# Shaping a nanobody to Armadillo repeat-containing protein 8

A leucine stands where a loop turns into a helix, its greasy side chain next door to a positively charged lysine. It marks the site explored here on Armadillo repeat-containing protein 8 from Symbiodiniaceae, whose sequence below may cover just one domain. The binder is a nanobody (VHH). All structures and binding effects described here come from computation, and none is an experimental measurement.

Target sequence: MLSLHSENSRVQAFGCALLQSCACNSPEMRIRIGEMGGVEAIVQAMQQDLKAANVQAFGASALQSLAMQNQDNVRRCHKLKVVDLVADAMEAHPYSLKLREFGEMLTNTIEG

Starting nanobody: EVQLVESGGGLVQAGGSLRLSCVASGITLALSELAWYRQPPGNERDWVATIYRDRTLYADSVKGRFTVSRDNAKNTLYLQMNSLEPEDTATYYCWDDDAGIWGQGTLVTVSS

Predicted complex (target, then binder):
């Protein structure tokens, strides 16, 4: 789904949106996605395509949903330096209000 | 299947006004992060404005003269352009960041 040679940023953003949708109202899905490497896959998609604002915004949203009330996923985010990644993304895309909103929420969840 | 179609461009005298429309099909604009970009002749696409939920952001060069808005009932994004200057001459594109798609563009020519 989040393949290395996806056609473009739309495929990666869609994959992140699907993971967010699965995680947002299901604590069980947060656990399962985390155990399957979902946090790592989202971070990799964001790192591969820093210039794609939609990938950054959907990625931050998905990570926020996974980290909500889930300490294992918060720990995964710490290990992958997600706060730094999100800061870089927001600096690269000052025009994106969605990325700003979810990036700030995610940073608070990880650090708070 | 997801499509954005801009309209409302044309020739206008400096100091005049135009309203651009971007009608979406296959997606609901209300939840999307949407933007207007413009491409002056012989130049790269420049960001103009972003709208997400109830928040807006504008490029400095258009602040105070342009207003972005959305009519959710008509699934349409608007750009109201006032006090037009020859430097505003460009092809204007709407962009849906969530879907990662561009419209076809509508040409605005501002004569002095």
């Amino acid at each position: 789904m989040l393949s290395l040679h996806s056609e473009n940023s739309r495929v990666q953003a869609f994959g992140c949106a699907l993971l967010q949708s699965c995680a947002c109202n299901s604590p069980e899905m947060r656990i399962r996605i985390g155990e399957m490497g979902g946090v790592e896959a989202i971070v990799q998609a964001m790192q591969q395509d820093l210039k794609a604002a939609n990938v950054q915004a959907f990625g931050a949203s998905a990570l926020q949903s996974l980290a909500m009330q889930n300490q294992d996923n918060v720990r995964r985010c710490h290990k992958l330096k997600v706060v730094d990644l999100v800061a870089d993304a927001m600096e690269a895309h000052p025009y994106s209000l969605k990325l700003r909103e979810f990036g700030e929420m995610l940073t608070n969840t990880i650090e708070g | 299947e997801v499509q954005l179609v801009e309209s409302g461009g044309g020739l206008v005298q400096a100091g005049g006004s135009l309203r651009l429309s971007c009608v979406a099909s296959g997606i609901t604009l209300a939840l999307s992060e949407l933007a207007w970009y413009r491409q002056p002749p012989g130049n790269e696409r420049d960001w103009v404005a972003t709208i997400y939920r109830d928040r807006t952001l504008y490029a400095d060069s258009v602040k105070g003269r342009f207003t972005v808005s959305r009519d959710n009932a008509k699934n349409t994004l608007y750009l109201q352009m006032n006090s037009l200057e020859p430097e505003d001459t460009a092809t204007y594109y709407c962009w849906d960041d969530d879907a990662g798609i561009w419209g076809q563009g509508t040409l605005v020519t501002v004569s002095s």

Residues are numbered sequentially along each chain, with no antibody numbering scheme. Each variant is built on the best design so far and compared with it.

## Around the target's Leu97 and Arg10

Carrying Glu33Asp in CDR1 and Arg55Trp in CDR2, the nanobody is predicted to bind worse than the starting design. Its Glu33 hydrogen-bonds to the target's Ser96 and to the backbone of Leu97 and Lys98, while its Arg55 only grazes Leu97. Aspartate keeps the charge but may be too short to reach those partners. The variant has no reliable pose, however, and either mutation could be responsible.

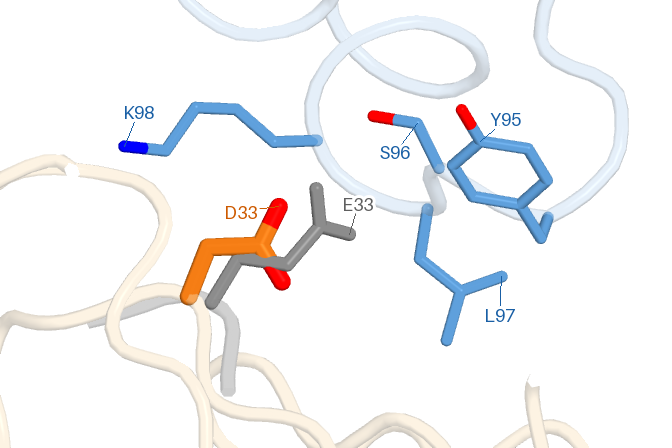
Glu33Asp beside the target's Ser96, Leu97 and Lys98, with the old side chain gray, the new one orange and target residues blue. Here and below, any dashes link polar atoms that lie close in one sampled model; the text counts only contacts that most of the models share.

Thr56Tyr in CDR2 has no predicted effect on binding. Threonine only brushes the target's Leu97, and the much larger tyrosine does no more, so the starting design stays.

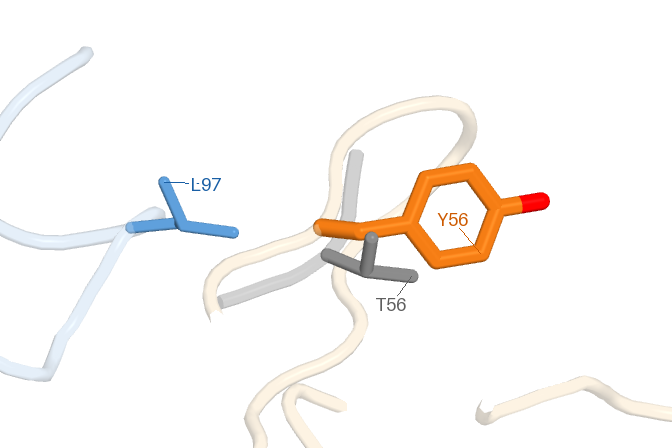
Thr56Tyr near the target's Leu97.

The short version for Ala99Trp with Gly100Trp in CDR3: much worse predicted binding. The binder's Ala99 lightly touches the target's Arg10, and Gly100 has no steady partner. With both tryptophans, no dependable pose emerges. Such large rings may crowd the interface or distort the loop.

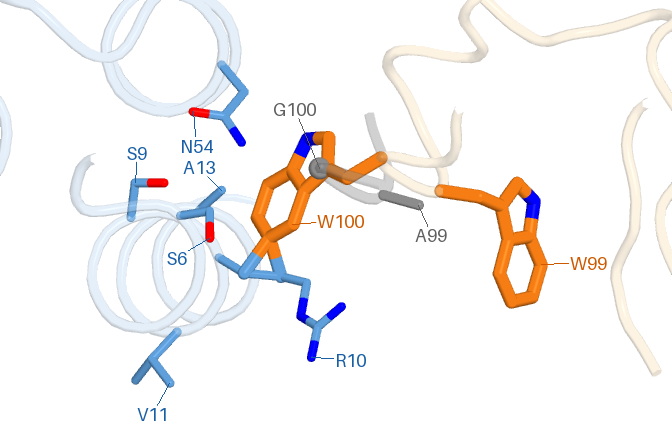
Ala99Trp and Gly100Trp near the target's Ser9, Arg10 and Asn54.

Checked in silico, Thr56Ala looks like a wash and is not kept. Alanine skims the target's Leu97 just as threonine does. Since both growing and shrinking this side chain change little, it seems peripheral to the interface.

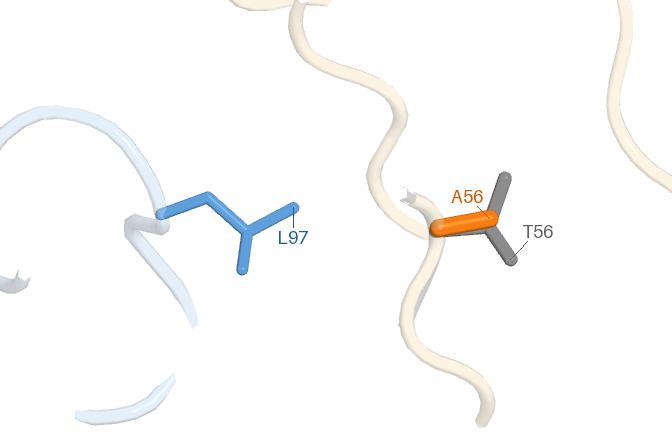
Thr56Ala near the target's Leu97.

## CDR2 and the target helix from Leu97 to Phe102

With Tyr52Trp in CDR2 and Ala99Asn in CDR3, the nanobody is predicted to bind better, and this becomes the best design so far. The binder's Tyr52 rests on the target's Leu97 and Lys98. Tryptophan keeps both and extends to Glu101 and Phe102, while the binder's Asn99 adds only a glancing contact with Asn54 to the one with Arg10. The broader ring is a plausible source of the gain, though the pairing leaves the credit unsettled.

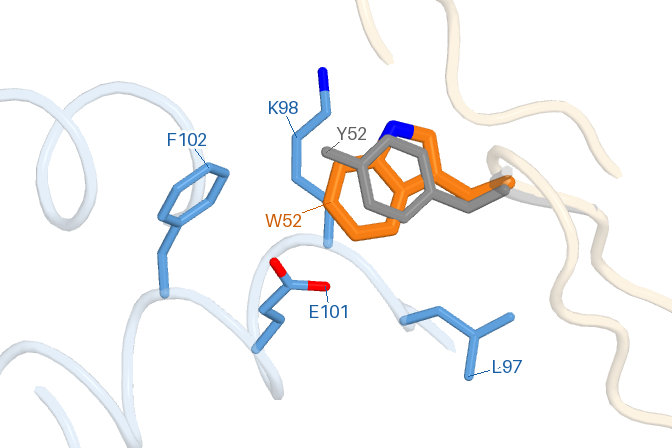
Tyr52Trp against the target's Leu97, Lys98, Glu101 and Phe102.

Leu57Ile in CDR2 with Asp98Pro in CDR3 is computed to be strongly unfavorable. Isoleucine keeps leucine's contact with the target's Leu97 and adds Tyr95. Proline still meets the target's Phe58, but gives up aspartate's salt bridge with Lys98 and backbone hydrogen bond to Asn54. Elsewhere, the binder's Arg55 loses a salt bridge with Glu101, and its Asp97 leaves Ala53. Proline, which has neither a charge nor a backbone NH, is the likelier culprit.

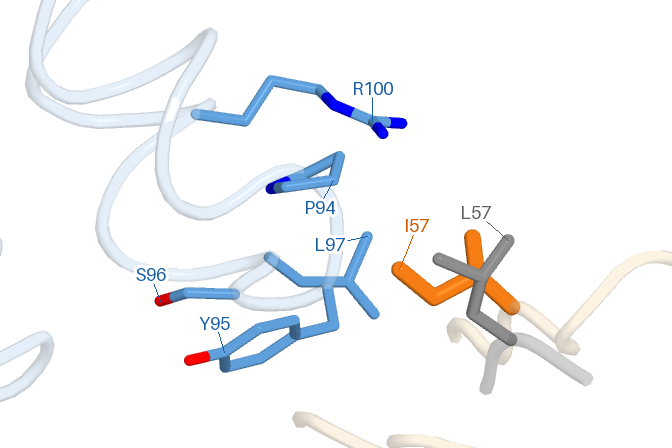
Leu57Ile beside the target's Tyr95 and Leu97.

For Arg53Tyr in CDR2 with Asn99Asp in CDR3, the prediction is worse binding. The binder's Arg53 forms a salt bridge with the target's Glu101, whereas neutral tyrosine finds no lasting contact. Asp99 gains a backbone hydrogen bond to the target's Arg10, which may be too little to replace the charge pair.

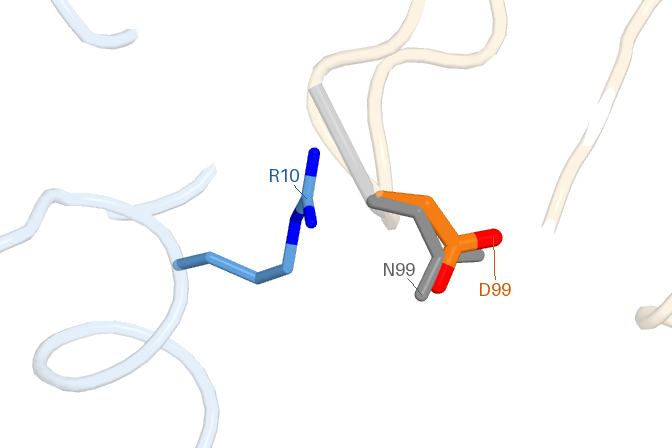
Asn99Asp near the target's Arg10.

Tested in silico, Arg53Lys comes out about even, so arginine stays. Lysine preserves the salt bridge with the target's Glu101, suggesting that either long, positive side chain can serve here.

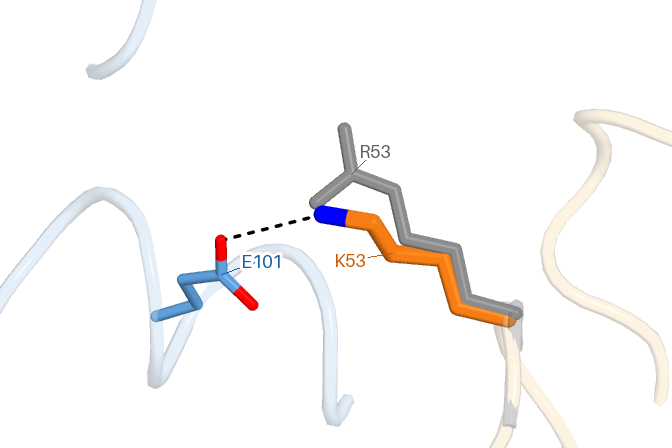
Arg53Lys facing the target's Glu101.

Carrying Thr50Trp and Trp52Val in CDR2, the nanobody is expected to bind far worse. Its Thr50 hydrogen-bonds to the backbone of the target's Tyr95 and sits against Leu97, while Trp52 spreads along the helix. The variant cannot be placed with confidence. Moving the bulk from position 52 to 50 probably sacrifices both a close polar fit and a broad nonpolar one.

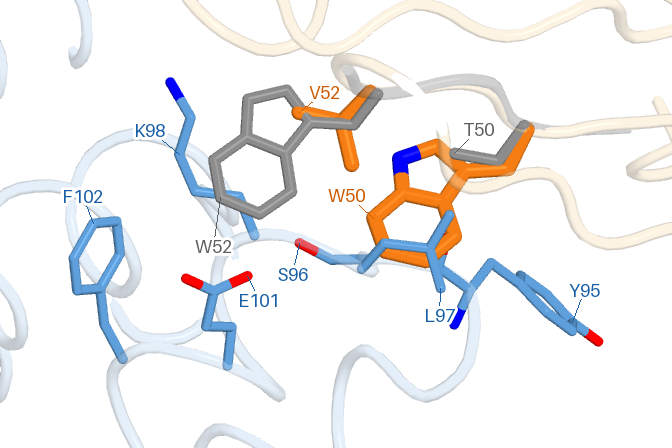
Thr50Trp and Trp52Val laid onto the earlier design's pose, beside the target's Tyr95, Leu97, Lys98 and Phe102.

Leu31Phe in CDR1 is neutral in the prediction and is set aside. Either side chain makes only faint contact with the target's Lys98. The binder's Asp97 slips off the target's Ala53 at no evident cost.

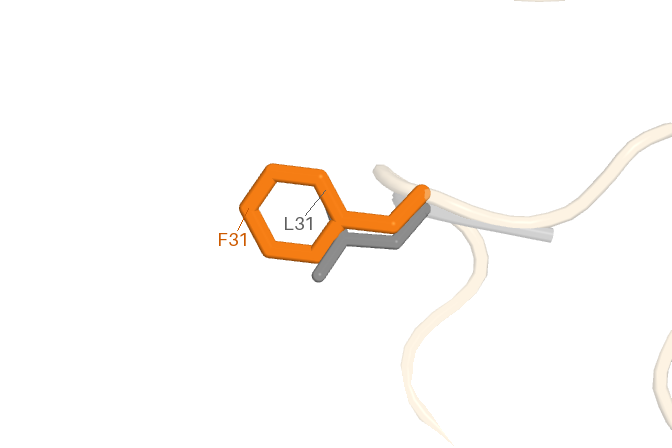
Leu31Phe, with no target residue close enough to be drawn.

In brief, Trp52Gly is predicted to give much weaker binding. Tryptophan covers the target's Leu97, Lys98, Glu101 and Phe102, but glycine hardly reaches Leu97, and the pose shifts. The binder's Glu33 loses its hold on Ser96 and the Lys98 backbone, pairing with the Lys98 charge instead. New contacts from the binder's Trp47 to Pro94 and Arg55 to Glu104 do not make up the loss. The ring appears to help seat the whole nanobody.

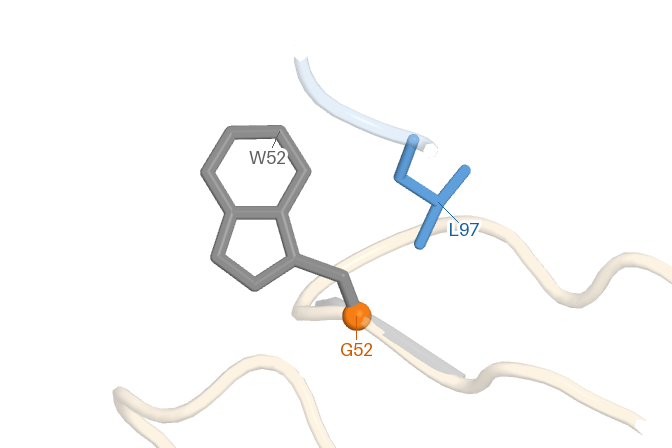
Trp52Gly near the target's Leu97, with the old binder laid onto the new pose.

## CDR3 and its neighbors at Arg10, Asn54 and Lys98

In silico, Asp98Lys looks like a downgrade. Lysine keeps contact with the target's Phe58 but loses the backbone hydrogen bond to Asn54 and the salt bridge with Lys98, whose charge it now shares. The binder's Asp97 takes over that bridge while abandoning Ala53 and Asn54, apparently an incomplete substitute.

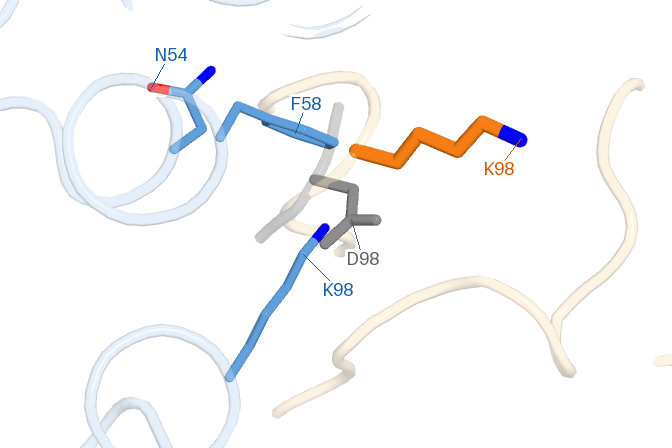
Asp98Lys among the target's Asn54, Phe58 and Lys98.

With Gly100Ala, the nanobody is predicted to bind better, making this the best design so far. Glycine only grazes the target's Asn54, whereas alanine makes a backbone hydrogen bond to Arg10. Because the new bond uses the main chain, the methyl group may help indirectly, by restricting the loop's flexibility.

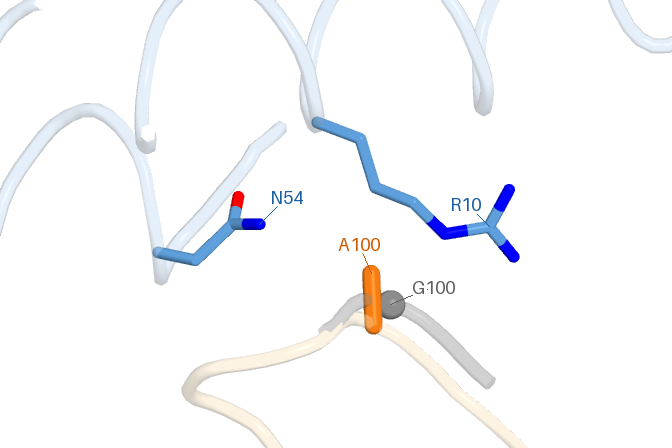
Gly100Ala near the target's Arg10 and Asn54.

Glu33Gly with Trp52Arg is modelled as highly unfavorable. The nanobody adopts a different pose, in which glycine retains none of glutamate's hydrogen bonds and just brushes the target's Leu97. Of tryptophan's partners, arginine keeps only Lys98, and it brings a positive charge close to that lysine. Lost anchoring and repulsion could both contribute.

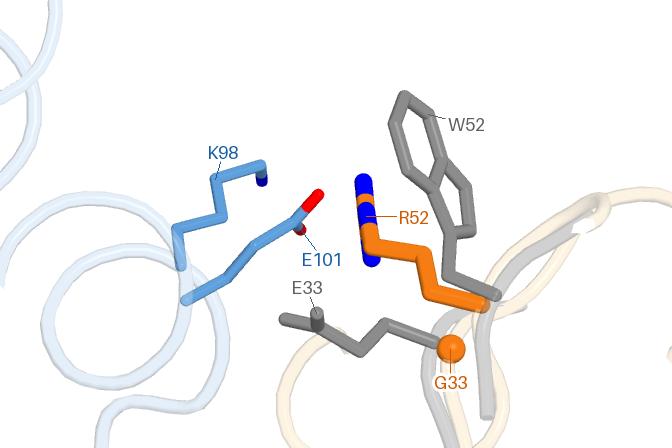
Glu33Gly and Trp52Arg near the target's Lys98 and Glu101, with the old binder laid onto the new pose.

The short version for Asp97Tyr in CDR3: much better predicted binding, and it becomes the best design so far. Aspartate lies against the target's Ala53 and Asn54, while tyrosine spans Ala53 and Ser96. The ring may fill this space more fully and avoid the cost of partly burying a charge, though that small change in partners does not by itself explain so large a gain.

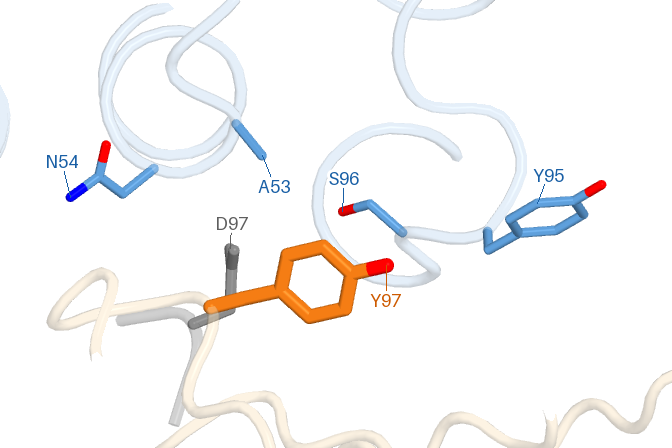
Asp97Tyr among the target's Ala53, Asn54, Tyr95 and Ser96.

## Along the target's Tyr95 to Lys98 stretch

Checked computationally, Glu33Gly alone looks like a step down. Glycine makes no stable contact, so the hydrogen bonds to the target's Ser96 and the backbone of Leu97 and Lys98 disappear. The binder's Tyr97 now leans on Tyr95 and hydrogen-bonds to its backbone, which may soften the loss. This variant isolates the glutamate and supports its role as an anchor.

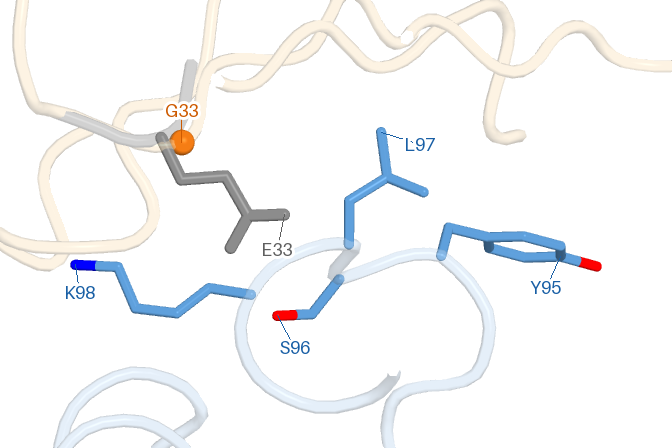
Glu33Gly beside the target's Ser96, Leu97 and Lys98.

Carrying Asp98Thr, the nanobody is predicted to bind worse. Threonine preserves both the backbone hydrogen bond to the target's Asn54 and the contact with Phe58, but cannot form the salt bridge with Lys98. The binder's Glu33 also stops resting against that lysine. Every replacement tried for Asp98 removes its negative charge and fares worse, which points to the value of that charge.

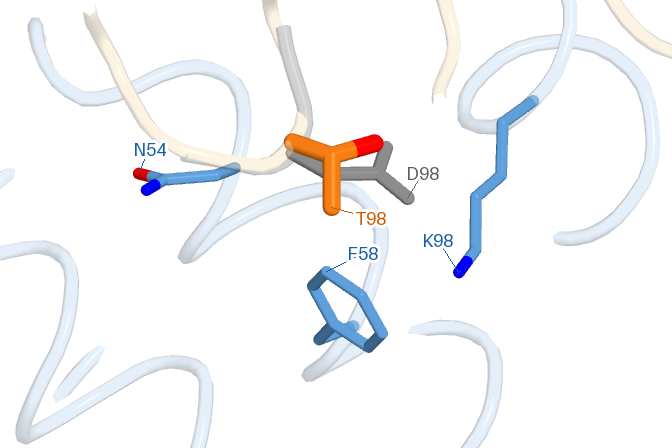
Asp98Thr among the target's Asn54, Phe58 and Lys98.

Leu57His makes no real difference to computed binding, and leucine is retained. Histidine lies against the target's Leu97 as leucine does, so this contact seems to tolerate a more polar partner.

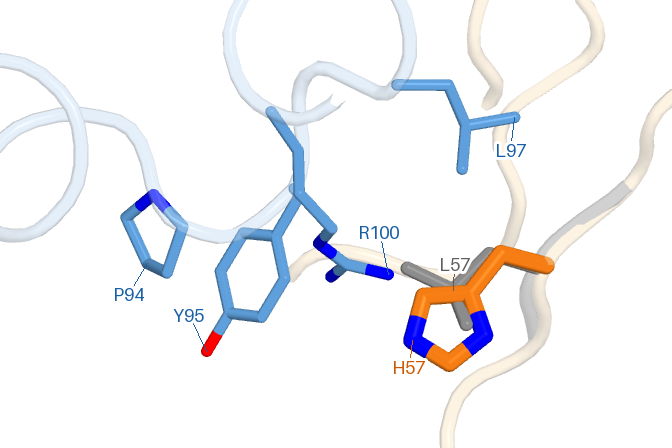
Leu57His near the target's Tyr95 and Leu97.

For Glu33Phe with Ile101Pro in CDR3, the computed outlook is far worse binding. The nanobody takes another pose, with phenylalanine on the target's Ala13, Phe14 and Phe58, away from glutamate's partners at Ser96 to Lys98. The binder's Ile101 rests on the target's Arg10, but proline only skims Lys98. The new nonpolar contacts apparently cannot replace the original arrangement, although the two mutations cannot be separated.

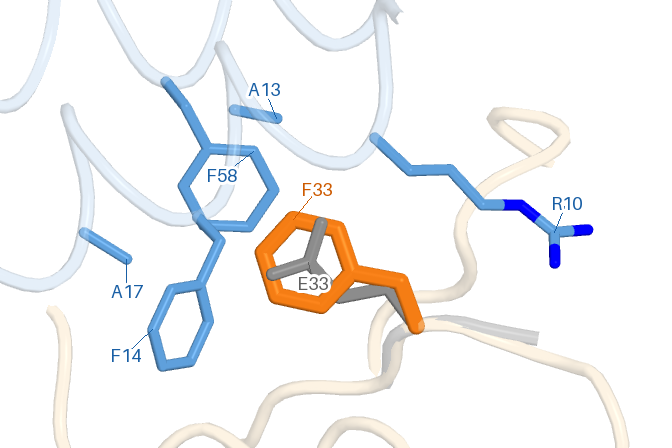
Glu33Phe near the target's Ala13, Phe14 and Phe58, with the old binder laid onto the new pose.

## What the target wants from a binder

The best design overall carries Tyr52Trp, Asp97Tyr, Ala99Asn and Gly100Ala. It is predicted to bind far better than the start, with a confidently modelled interface.

Its sequence: EVQLVESGGGLVQAGGSLRLSCVASGITLALSELAWYRQPPGNERDWVATIWRDRTLYADSVKGRFTVSRDNAKNTLYLQMNSLEPEDTATYYCWDYDNAIWGQGTLVTVSS

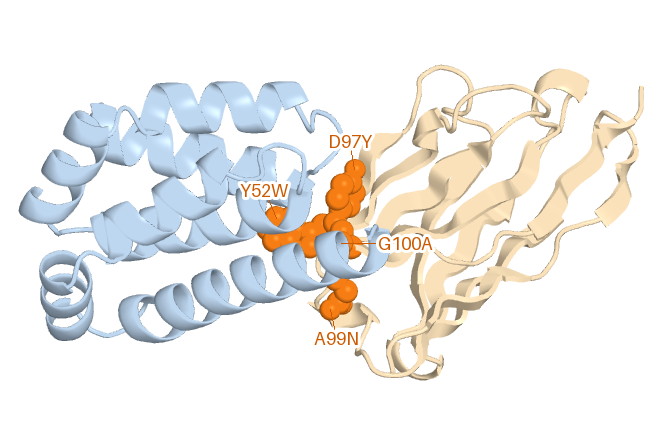
The whole final complex, with the target pale blue, the binder pale orange and the side chains that differ from the start shown as orange spheres.

The predictions favor a binder that grips the target from Tyr95 to Phe102 with both rings and polar groups. Tryptophan at binder position 52 covers the helix around Leu97, and tyrosine at 97 bridges the target's Ala53 and Ser96. Glutamate at 33 supplies hydrogen bonds where loop becomes helix. The binder's Trp47 and Thr50 meet Tyr95, though neither is tested alone.

They also favor matched charges: aspartate at binder position 98 for the target's Lys98, and arginine or lysine at 53 for its Glu101, which the binder's Arg55 also engages. Compact residues suit binder positions 99 and 100, near the target's Arg10. In the final model, Asn99 provides the backbone hydrogen bond to that arginine. Binder positions 31, 56 and 57 tolerate the single mutations tried without gaining from them.

The predictions argue against removing Glu33, stripping the ring from position 52, neutralizing or reversing the charge of Asp98, and putting tryptophans at both 99 and 100.